Student: The target is mitochondrial complement component 1 Q subcomponent-binding protein from Platyhelminthes: MSKLASLFLRGSRLAFTNARTASSRLISSHKQCNAINYCAVATRTYSSQIDRKFNQVLTNEIKQEKENSFTCNPPAGFQVAKREGCEFVLRKEYSDGVCVDIEFNLAGSVSPGSAEDEDVASSDRKPEEDIPLEARPDLRIKLTKPSGRAVIFNCSLPSREVEQQLATEEENNLPTYSVDSVEMERNPGYFVYTDLFDDNMYEHTMQLLMERGLNADFQQELQDFCTSEEHKLYLSFLDEFQAYCKE

The starting minibinder has 91 residues: SEEEKEFLSALKRLIRMRMRVEKGIKAGDAEAAFEFFIEAEAVFDEKAAAYKEKSKGSKDELDAVKDKVKRVKKIVNRAKRKYERYLRRKQ

What is the site like?

Tutor: Largely acidic, with a hydrophobic patch at target V162 and L166. Binder helix 1 makes most contacts, supported by helices 2 and 3. Every structure and outcome here is a computed prediction, not a measurement.

Student: Each trial alters the template, the best binder so far. Initially, binder E4 lies near target E170, S9 hydrogen-bonds to D199, and K12 pairs with E171. Does binding rise after E4→K, S9→K and K12→R?

Tutor: Yes, predicted binding rises sharply, and this becomes the template. K4 grazes target E169, K9 meets D199 and pairs with E203, and R12 rests against L174. Better charge matching probably helps, though no substitution is isolated.

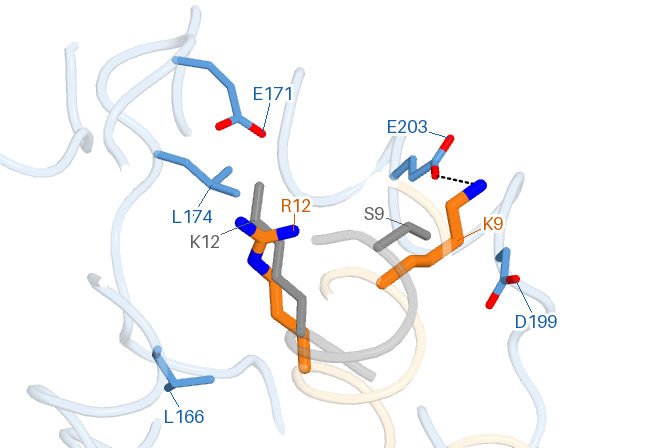
K12→R and S9→K, old side chains gray and new orange, with target E171, L174, D199 and E203 in blue. Each close-up shows one of several predicted models, with close polar atoms joined by dashes; a bond that most other predictions lack is treated as absent in the text.

Student: Binder F36 touches target M1, L9 and D195, K68 hydrogen-bonds to Q165's backbone, and R81 pairs with E118. Would F36→D, K68→G and R81→M be an upgrade?

Tutor: No, a large predicted downgrade. No reliable bound structure emerges, but aspartate beside target D195 could plausibly replace packing with repulsion.

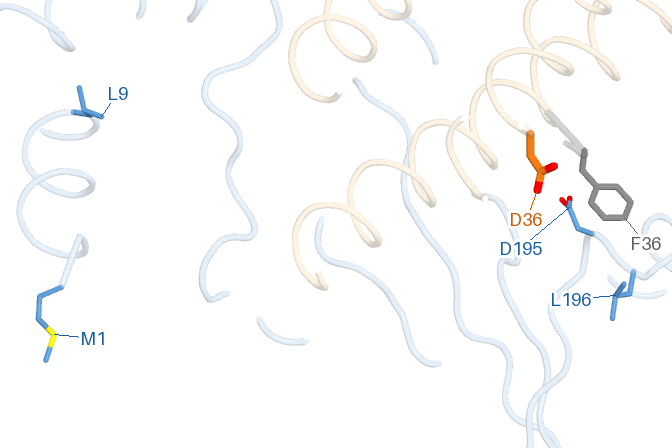
F36→D with target M1, L9 and D195.

Student: Binder R20 lies against target D180 and Y193 and pairs with D195, while K74 has no lasting contact. Do R20→W, F36→V and K74→S make the association less stable?

Tutor: Yes, much less stable in the model. W20 keeps those neighbors without the salt bridge, and V36 loses phenylalanine's contacts. Either loss could matter.

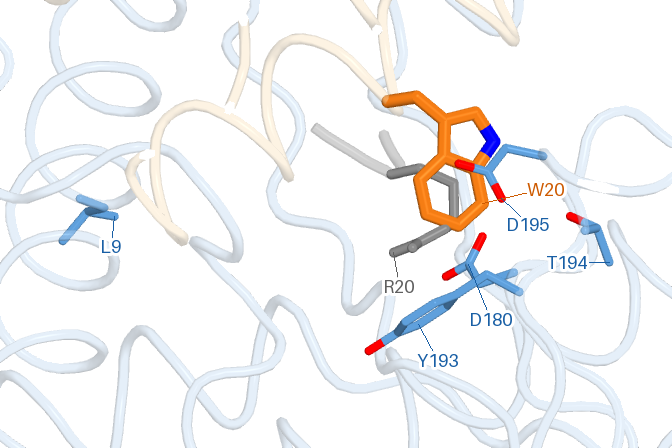
R20→W with target D180, Y193 and D195.

Student: Binder A32 touches target L9, and R78 pairs with E161. How do A32→I and R78→N affect affinity?

Tutor: Predicted affinity decreases. I32 loses target L9, and N78 only brushes D119 and V120. Lost packing or charge pairing may be responsible.

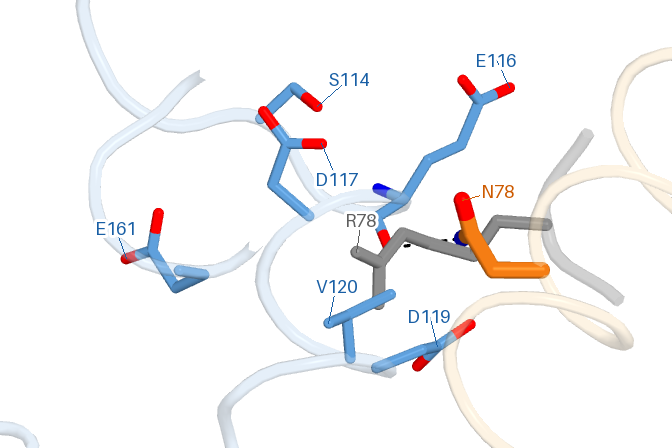
R78→N with target D119, V120 and E161.

Student: Binder R16 touches target S178 and Y202 and hydrogen-bonds to T194, R18 grazes V162, and R81 pairs with E118. True or false: with R16→V, R18→E and R81→K, binding falls short of the template's.

Tutor: True, it is predicted to bind far less well. The binder shifts, V16 retains only target S178, E18 still grazes V162, and K81 disengages. Losing arginine's reach and adding negative charge may both hurt.

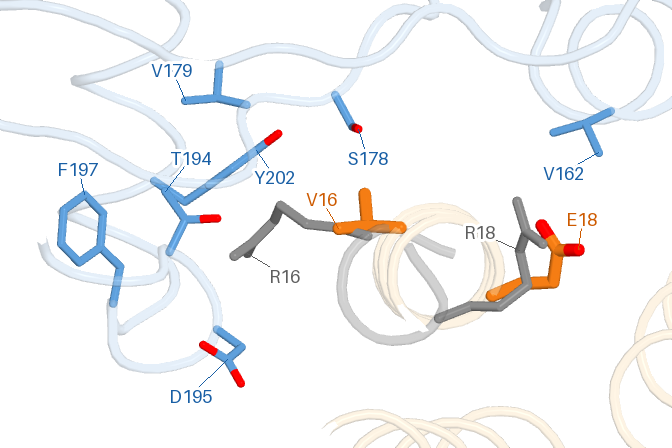
R16→V and R18→E with target V162, S178, T194 and Y202.

Student: Binder R71 touches target Q165, and I75 meets E161 and V162. Determine whether binding rises after R71→H and I75→M, together with F36→R.

Tutor: No, computed binding falls steeply. R36 only skims target D195 and L196, H71 hardly reaches Q165, and M75 has no stable partner. Added charge apparently cannot replace this packing.

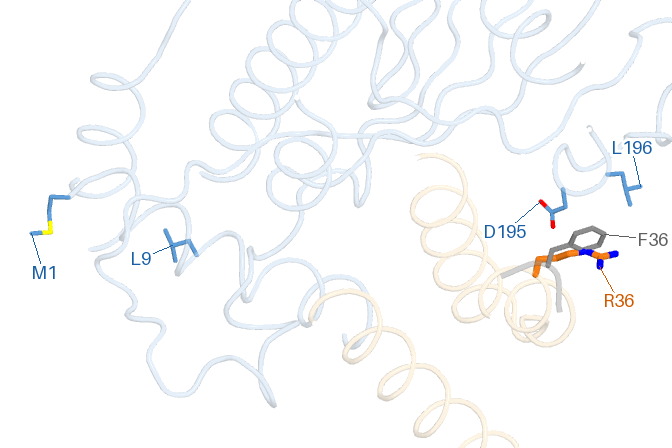
F36→R with target M1, L9, D195 and L196.

Student: Suppose R78→E alone replaces the binder's partner for target E161. Is that an upgrade?

Tutor: No, a predicted downgrade. E78 sits near target E161, so attraction probably turns into repulsion.

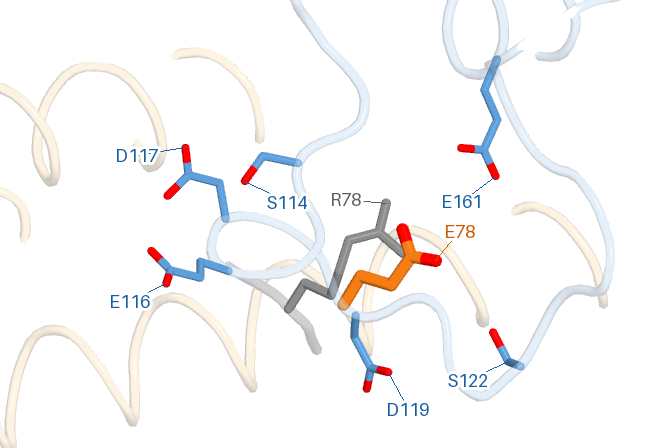
R78→E with target D117, D119 and E161.

Student: Binder K4 brushes target E169, and R16 engages S178, T194 and Y202. Do K4→Y and R16→I destabilize the association?

Tutor: Yes, the modelled association is far less stable, leaving no trustworthy structure to inspect. Like valine, isoleucine lacks arginine's charge and hydrogen bonding, which suggests a cause, although K4→Y may contribute.

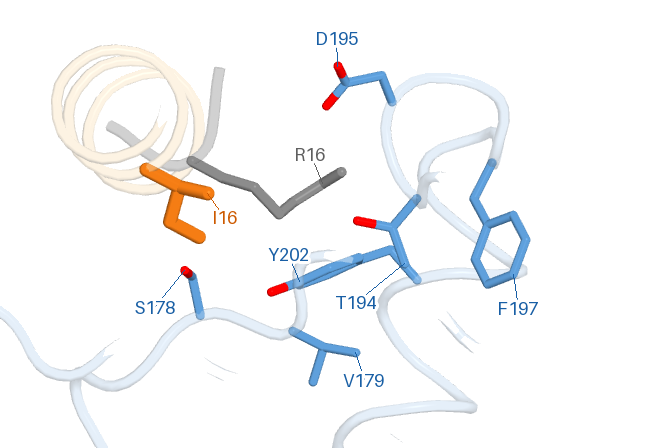
R16→I with target S178, T194 and Y202.

Student: Binder I75 and R78 both contact target E161, and I75 also meets V162. Evaluate the effect of I75→T and R78→T on affinity.

Tutor: There is no discernible effect on predicted affinity. T78 only grazes target D119, but binder T75 and R18 now hydrogen-bond to target Q165, perhaps offsetting the lost salt bridge. The template stays.

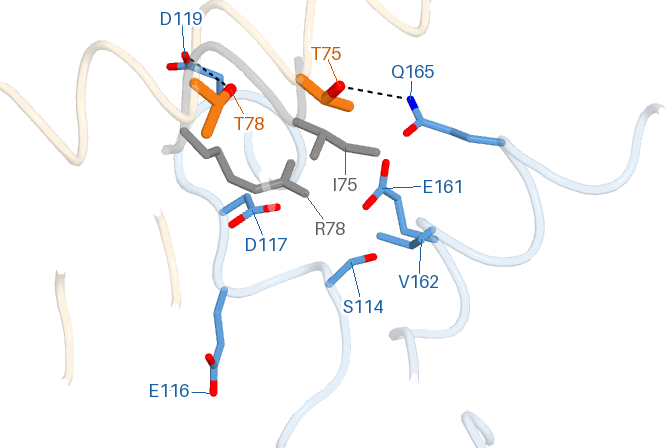
I75→T and R78→T with target D119, E161, V162 and Q165.

Student: Binder R20 pairs with target D195, and R81 with E118. True or false: R20→K and R81→K weaken binding.

Tutor: True, predicted binding is much weaker. K20 still pairs with target D195 but loses Y193, K81 switches to D119, and binder R16 loses its hydrogen bonding to target T194. Charge is unchanged, so arginine's flat guanidinium group may matter.

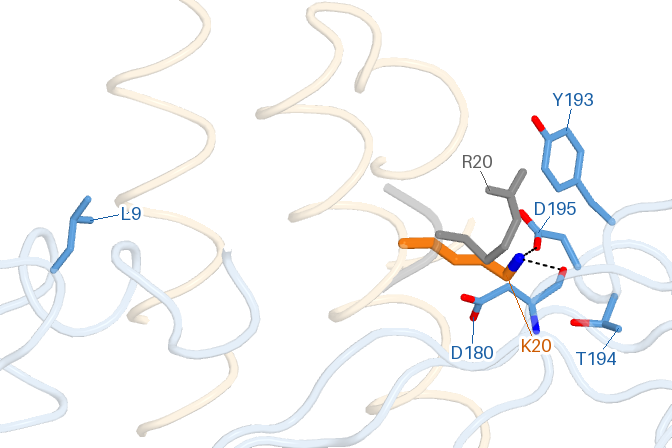
R20→K with target D180, Y193 and D195.

Student: Binder R13 hydrogen-bonds to the target backbone at D195 and F197, while K74 has no regular partner. Does binding rise after R13→W and K74→E?

Tutor: No, predicted binding stays about flat, and the template is kept. Neither new residue holds a contact, suggesting that R13's backbone bonds are dispensable.

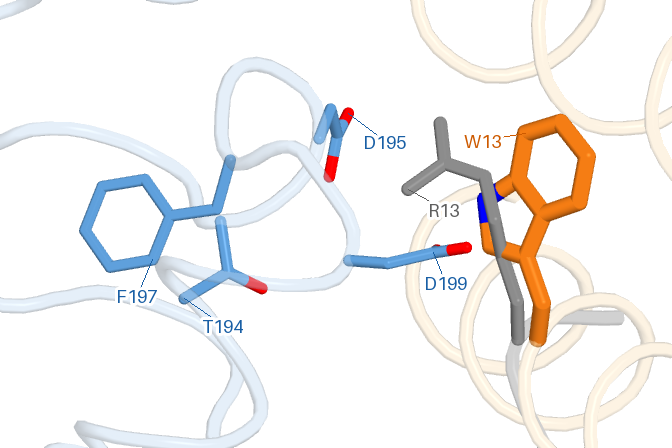
R13→W with target D195, F197 and D199.

Student: Binder K9 contacts target D199 and E203, and R20 contacts D180, Y193 and D195. Would swapping in K9→H and R20→V be an upgrade?

Tutor: No, a major downgrade in the prediction. H9 scarcely reaches target E203, and V20 merely brushes D180 and D195. Both salt bridges vanish, a likely cost on this acidic surface.

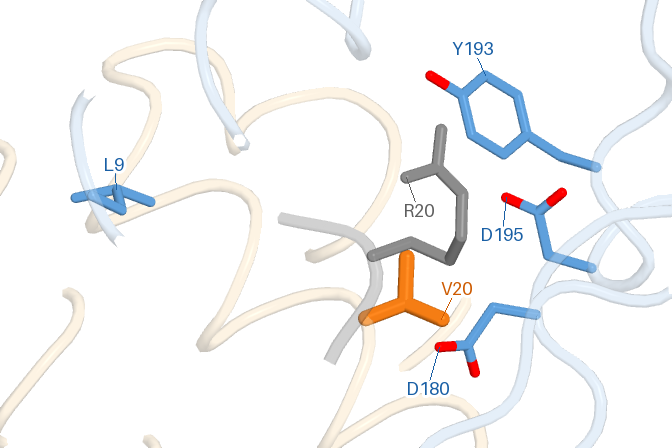
R20→V with target D180, Y193 and D195.

Student: Binder I15 sits against target V162 and L166, and M17 against D195. Do I15→L and M17→R make the association less stable?

Tutor: No, it is predicted to become more stable, and both enter the template. L15 keeps the hydrophobic contacts. R17 hydrogen-bonds to target D195's backbone, while binder R13 turns to target D199 and R16 loses its backbone bond. Leucine's fit or the added charge could explain the gain.

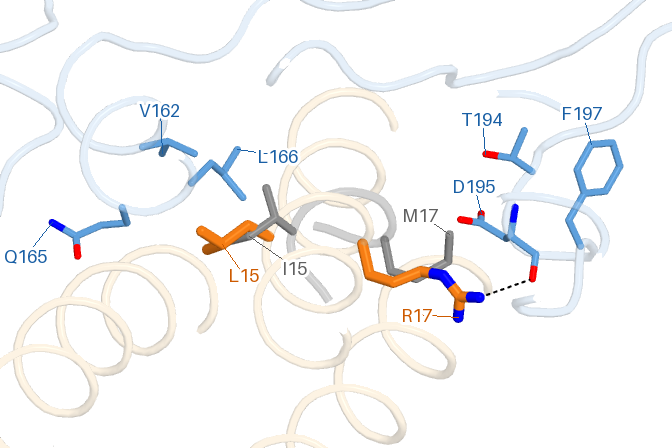
I15→L and M17→R with target V162, L166 and D195.

Student: Binder E22 makes no persistent contact. What does E22→K do to affinity?

Tutor: Computed affinity increases, and K22 joins the template. It lies against target E116, where a positive side chain probably suits the acidic stretch better than a negative one.

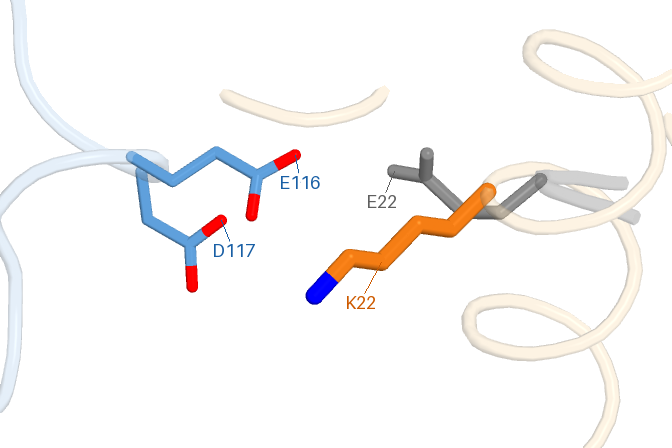
E22→K with target E116 and D117.

Student: Binder R12 touches target L166 and L174, and L15 touches V162 and L166. True or false: with R12→I and L15→W, it no longer binds as well as the template.

Tutor: True, it is expected to bind far less well. I12 only skims those leucines, while W15 keeps its neighbors and adds target Q165. Lost charge or crowding is possible, but the contacts don't clearly explain so large a drop.

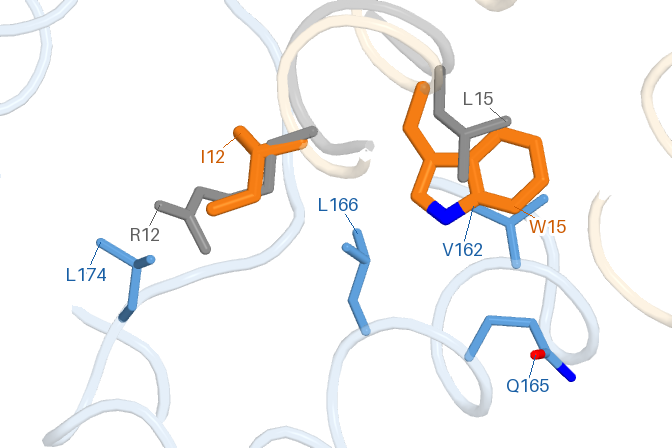
R12→I and L15→W with target V162, Q165, L166 and L174.

Student: Which design ranks highest overall?

Tutor: The one carrying E4→K, S9→K, K12→R, I15→L, M17→R and E22→K, predicted to bind far better than the start: SEEKKEFLKALRRLLRRRMRVKKGIKAGDAEAAFEFFIEAEAVFDEKAAAYKEKSKGSKDELDAVKDKVKRVKKIVNRAKRKYERYLRRKQ

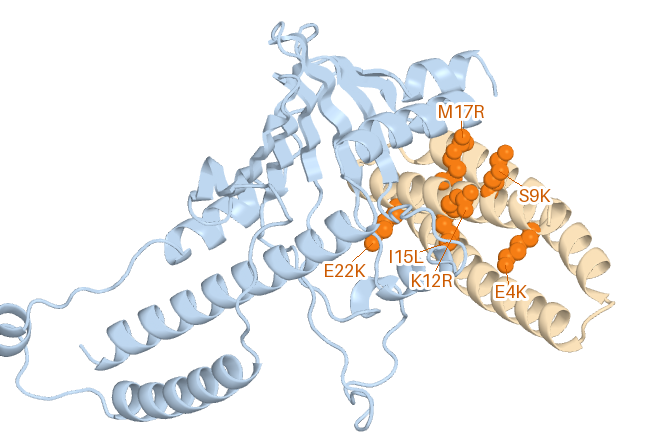
The final complex, with the target pale blue, the binder pale orange and side chains that differ from the start as orange spheres.

Student: What does this target want from a binder?

Tutor: The predictions favor a positively charged helix 1, with lysine at binder positions 4, 9 and 22 and arginine at 12 and 17, though only K22's benefit is isolated. They favor keeping R16 against target Y202, and R20 against D180, Y193 and D195. They also favor nonpolar packing, with leucine at 15 on target V162 and L166, and phenylalanine at 36 on M1 and L9.

Binder positions 13 and 74 appear tolerant, and 75 and 78 accept threonine together. The predictions argue against glutamate at 78, against combining I12 with W15, and against replacing R16, R20 or F36: every variant lacking one of those three fares far worse, although each carries other substitutions too.